# Substitutions in a nanobody against Bacillus subtilis YktA

The nanobody covered a mostly helical face of YktA, a UPF0223 protein from Bacillus subtilis, where a hydrophobic patch is bordered by glutamines and acidic side chains. All structures and binding outcomes here were computed from models, and none was measured.

Target sequence: MEYQYPMNEDWTTEEAVDVIAFFQQVELAYEKGADREELLKAYRRFKEIVPGKAEEKKLCGEFEEQSTYSPYRTVKQARESDHAKIKM

Starting nanobody: QWQLVESGGGLVQAGGSLRLSCTASGFTISDNILGWYRQTAGNEREWVAFIMKGGARFYADSVKGRFTISRDNAKNTVYLQMNSLKPEDTAVYYCAALDFRSSGVEDYWGQGTPVTVSS

Numbering is sequential along each chain, not by an antibody scheme. CDR2 lay across target Ile20, Phe23 and Phe63, while CDR1 and CDR3 also reached Ile20. Each variant was built on the best design so far, the incumbent, and compared with it.

## I33V and S103G

Binder Ile33, in CDR1, rested on target Ile20 and Gln24; Ser103, in CDR3, had no stable contact. The prediction for the pair was better binding, and it became the incumbent. Val33 kept only Ile20, and framework Trp47 gained a backbone hydrogen bond to target Thr13. Neither substitution could be credited alone.

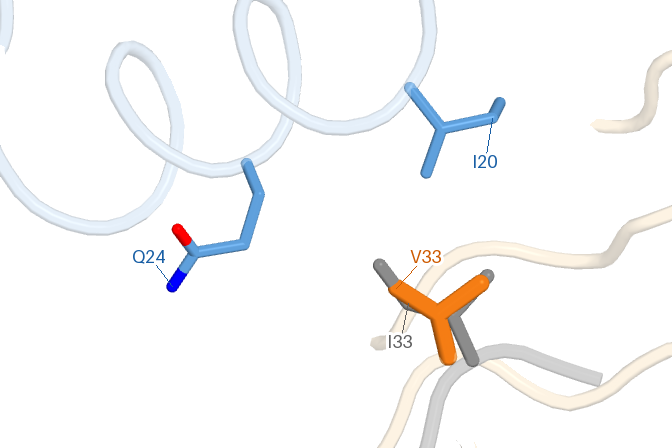
I33V beside target Ile20 and Gln24, with the old side chain gray, the new one orange and target residues blue. These views use one predicted model apiece and draw its polar contacts as dashes; the discussion ignores those that don't recur across predictions.

## N32V

Asn32, in CDR1, had no lasting contact with YktA. The N32V variant was predicted to lose affinity and was dropped. Valine made no contact either, but binder Trp47 lost its hydrogen bonds to target Trp11 and Thr13, and binder Lys53 its salt bridge. Despite new contacts elsewhere, this suggested an unfavorable indirect shift.

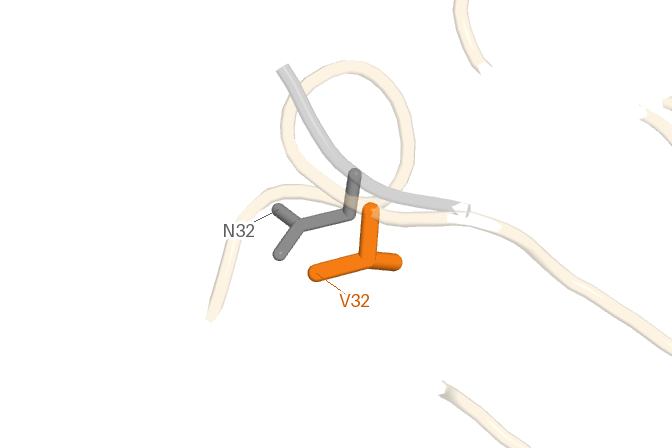
N32V, with no target residue close enough to draw.

## M52L and K53R

In CDR2, Met52 lay against target Ile20, Phe23, Gln24 and Glu27, while Lys53 paired with target Glu31. The substitutions left the modelled complex about as stable, and the incumbent stayed. Leu52 traded Gln24 for target Phe63, and Arg53 bridged both glutamates. Both preserved the original chemistry, which probably explained the tie.

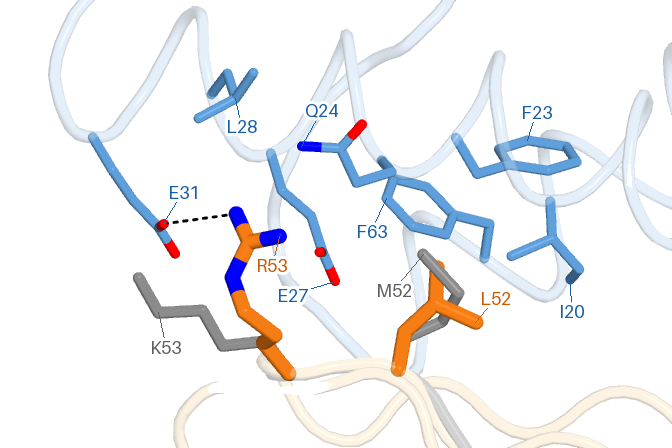
M52L and K53R among target Ile20, Phe23, Gln24, Glu27, Glu31 and Phe63.

## R57T and F58I

In CDR2, the backbone of Arg57 hydrogen-bonded to target Gln66, and Phe58 covered target Ile20 and Phe23. The computed call was no difference, so neither was kept. Thr57 added a hydrogen bond to Gln66, and Ile58 touched target Trp11, Ile20 and Leu59. Losing the Phe23 contact and the salt bridge to target Glu31 may have offset those gains.

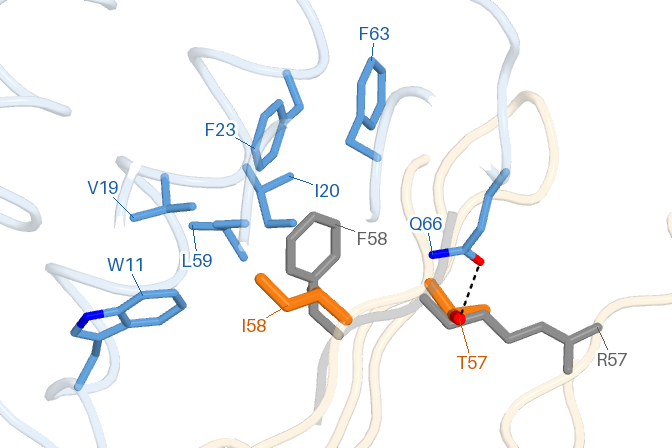
R57T and F58I with target Trp11, Ile20, Phe23, Leu59 and Gln66.

## Y59L

Binder Tyr59, in CDR2, had no regular partner on the target. The Y59L variant was expected to match the incumbent's affinity and was set aside. Leucine found no partner either, so the position seemed to contribute little directly.

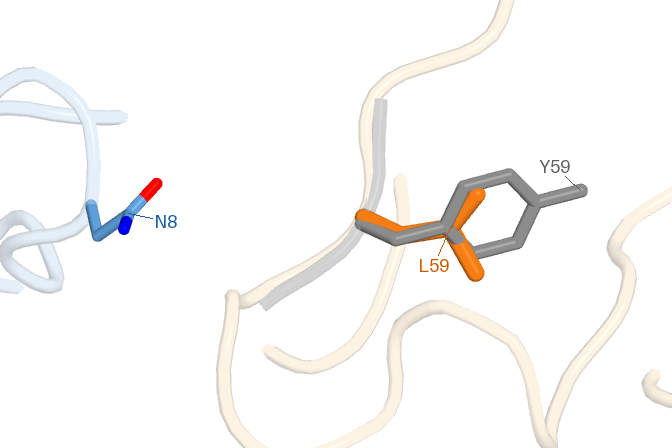
Y59L near target Asn8.

## K53R

Binder Lys53 formed a salt bridge with target Glu31. On its own, K53R left predicted stability essentially unchanged, and lysine stayed. Arginine's broader charged group reached target Glu27 as well, but an extra ion pair may barely repay the cost of shedding water.

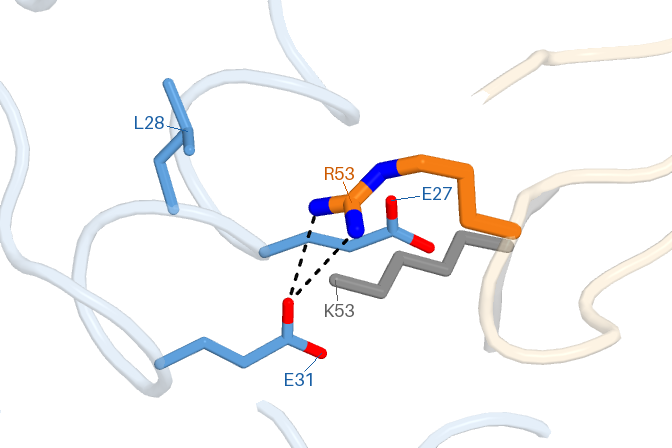
K53R with target Glu27, Leu28 and Glu31.

## G54S

Gly54, in CDR2, held target Glu27 through a backbone hydrogen bond. The call for G54S was better predicted binding, making it the incumbent. Serine kept that bond, added another to Glu27, and nestled against both Glu27 and target Ser67. A small hydroxyl side chain probably suited the site by filling space while donating to the carboxylate.

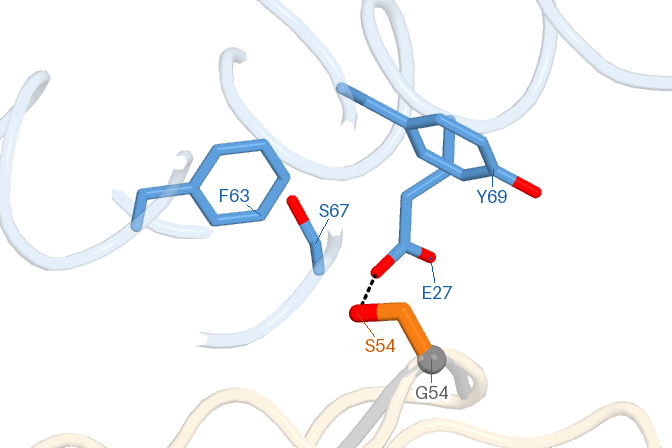
G54S with target Glu27, Phe63, Ser67 and Tyr69.

## R57T and R101S

Binder Arg57 met target Gln66 through its backbone, whereas Arg101, in CDR3, touched nothing consistently. The variant was predicted to keep the incumbent's affinity and was not adopted. Thr57 again added a bond to Gln66, and Ser101 remained unengaged. The extra bond apparently counted for little in this pairing.

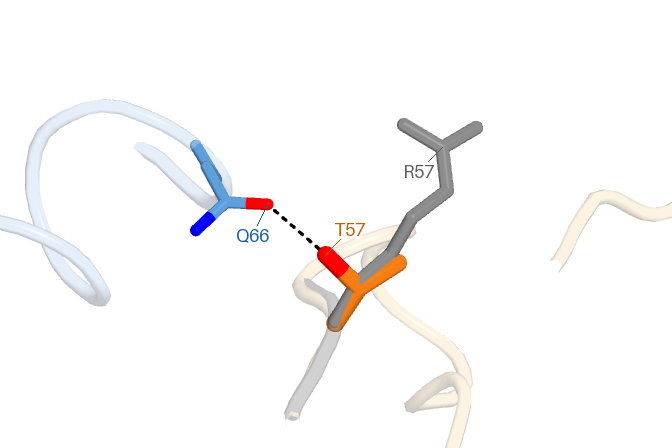
R57T beside target Gln66.

## M52L and K53R with Ser54

Binder Met52 still spanned target Ile20, Phe23, Gln24 and Glu27, and binder Lys53 still paired with target Glu31. Modelled stability stayed about level, and the incumbent stood. Leu52 let go of Gln24, while Arg53 bridged only Glu31, seemingly just doing lysine's job.

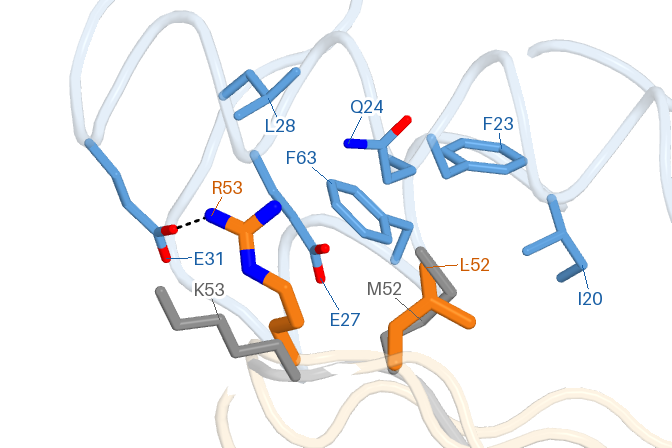
M52L and K53R against target Ile20, Phe23, Glu27 and Glu31.

## M52L

Here binder Met52, lying between target Ile20, Phe23, Gln24 and Glu27, was replaced alone. The prediction was no difference, and methionine remained. Leucine kept all but Gln24, suggesting that this contact was dispensable.

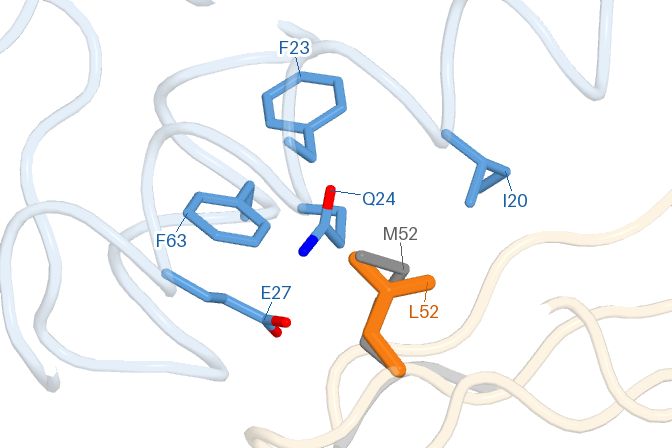
M52L with target Ile20, Phe23, Gln24, Glu27 and Phe63.

## M52L and D107E

The same substitution at binder Met52 was joined by one at Asp107, a CDR3 residue without a stable contact. The variant was computed to bind about as well as the incumbent and was not retained. Leu52 again lost target Gln24, and the longer Glu107 only grazed target Val17, which offers a carboxylate little.

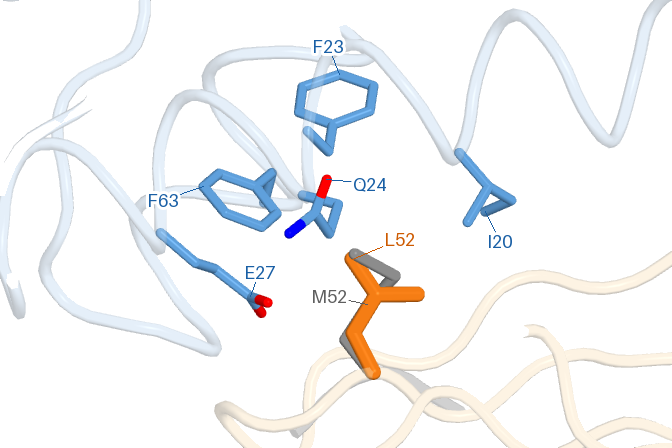
M52L facing target Ile20, Phe23, Gln24 and Glu27.

## T28D and R57T

Thr28, in CDR1, made no persistent contact, and binder Arg57 had its backbone bond to target Gln66. Together the substitutions slightly stabilized the modelled complex, and both were carried forward. Asp28 stayed unengaged, while Thr57 added its hydrogen bond to Gln66. That bond had also appeared in variants that merely tied, so the contacts did not settle the source of the gain.

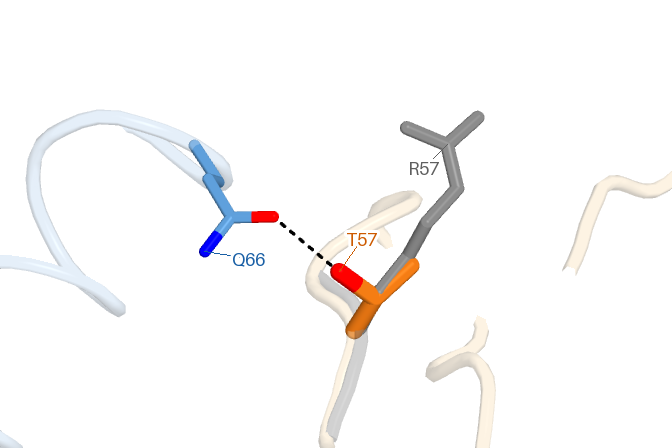
R57T next to target Gln66.

## M52F and F58M

Binder Met52 and Phe58 shared target Ile20 and Phe23, with Met52 also reaching target Gln24 and Glu27. The predicted verdict was worse binding, and the pair was discarded. Phe52 exchanged Gln24 for target Phe63; Met58 kept Phe23 but left Ile20 for target Trp11 and Val19. Binder Phe50 and Ser54 also lost some packing, so relocating the aromatic ring may have disturbed the fit of CDR2.

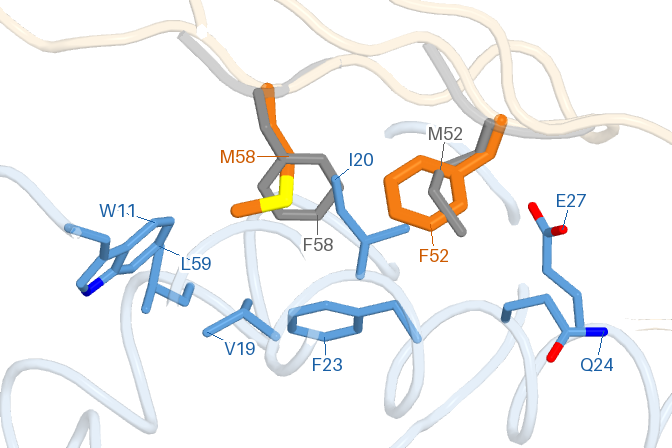
M52F and F58M among target Trp11, Val19, Ile20, Phe23, Gln24 and Glu27.

## F50W and T57Y

Phe50, in CDR2, sat on target Ala16 and Ile20, and binder Thr57 bonded to target Gln66. The variant was predicted to lose a great deal of affinity and was rejected. Trp50 lost Ala16, and Tyr57 leaned on Gln66 with only the backbone bond remaining. Binder Trp47 lost its hydrogen bonds, and binder Lys53 its salt bridge. Added bulk plausibly displaced the nanobody, though either substitution could have been responsible.

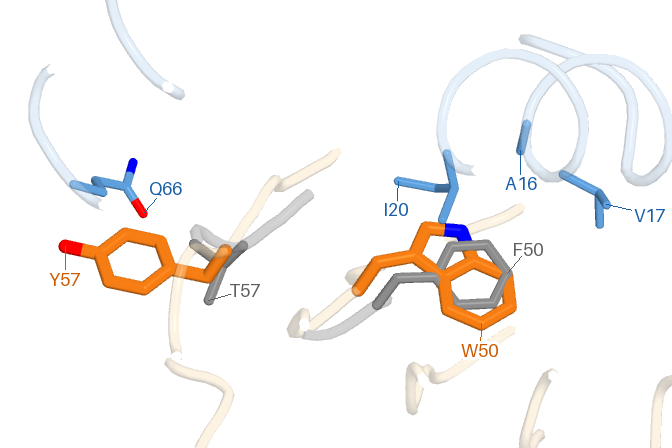
F50W and T57Y with target Ala16, Val17, Ile20 and Gln66.

## M52L with Asp28 and Thr57

In this incumbent, binder Met52 again touched target Ile20, Phe23, Gln24 and Glu27. M52L left the computed stability much the same and was not taken up. Leucine gave up Gln24 as before, but apparently covered the hydrophobic patch equally well.

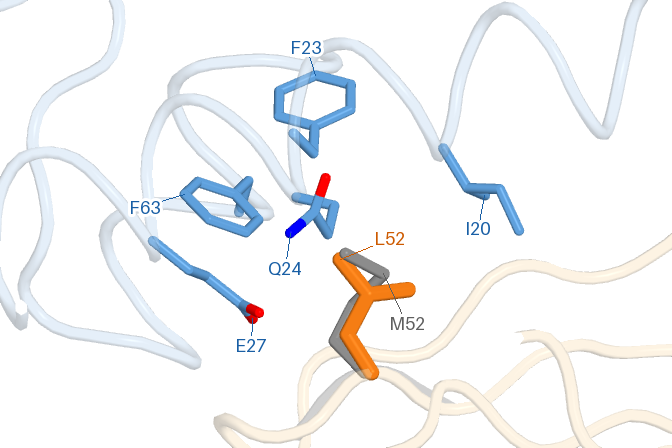
M52L beside target Ile20, Phe23, Gln24, Glu27 and Phe63.

## F100Q and V105W

In CDR3, Phe100 pressed against target Ile20, Ala21 and Gln24, while Val105 brushed target Val17. The call was far worse predicted binding, and the incumbent stayed. The variant could not be placed reliably, so its contacts were unknown. Losing an aromatic anchor, crowding by tryptophan, or both could have caused the drop.

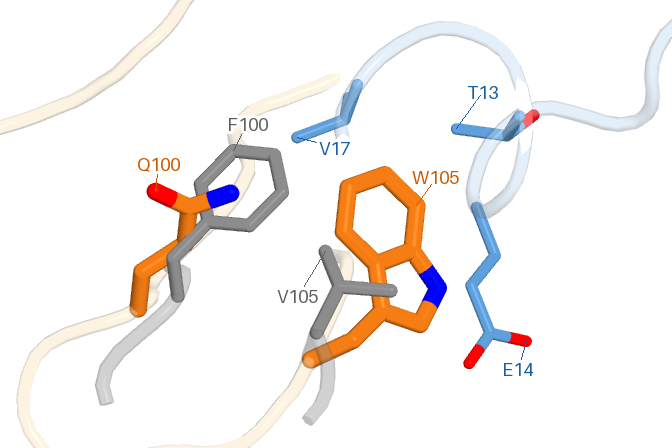
F100Q and V105W near target Thr13, Glu14 and Val17, with the old binder laid onto the new pose.

## The final design

The best design carried T28D, I33V, G54S, R57T and S103G. It was predicted to bind far better than the start, with a confidently modelled interface.

Final sequence: QWQLVESGGGLVQAGGSLRLSCTASGFDISDNVLGWYRQTAGNEREWVAFIMKSGATFYADSVKGRFTISRDNAKNTVYLQMNSLKPEDTAVYYCAALDFRSGGVEDYWGQGTPVTVSS

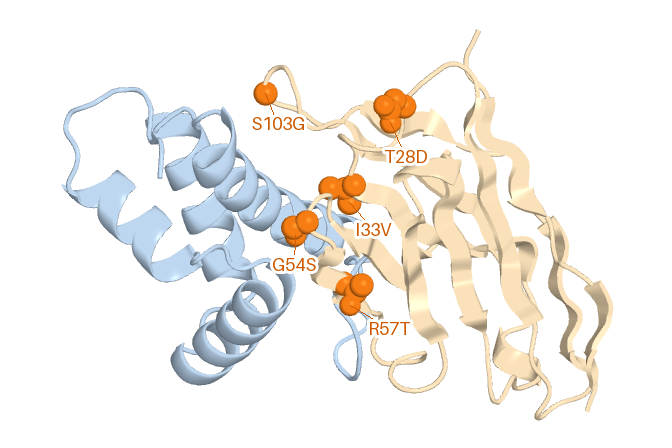
The final complex, with the target pale blue, the binder pale orange and side chains that differ from the start as orange spheres.

## What YktA wants from a binder

The predictions favored hydrophobic cover around target Ile20 and Phe23, supplied by binder Val33, Phe50, Met52, Phe58 and Phe100, with framework Trp47 holding target Trp11 and Thr13. Leucine served as well as methionine at binder position 52.

At the polar rim they favored serine at binder position 54 against target Glu27, the only gain traced to a single substitution. Lysine or arginine at binder position 53 suited target Glu31, and threonine at 57 fitted target Gln66, though its own benefit was unproven.

They disfavored valine at binder position 32 and, as pairs, enlarging 50 and 57, swapping the side chains of 52 and 58, and making 100 polar while enlarging 105.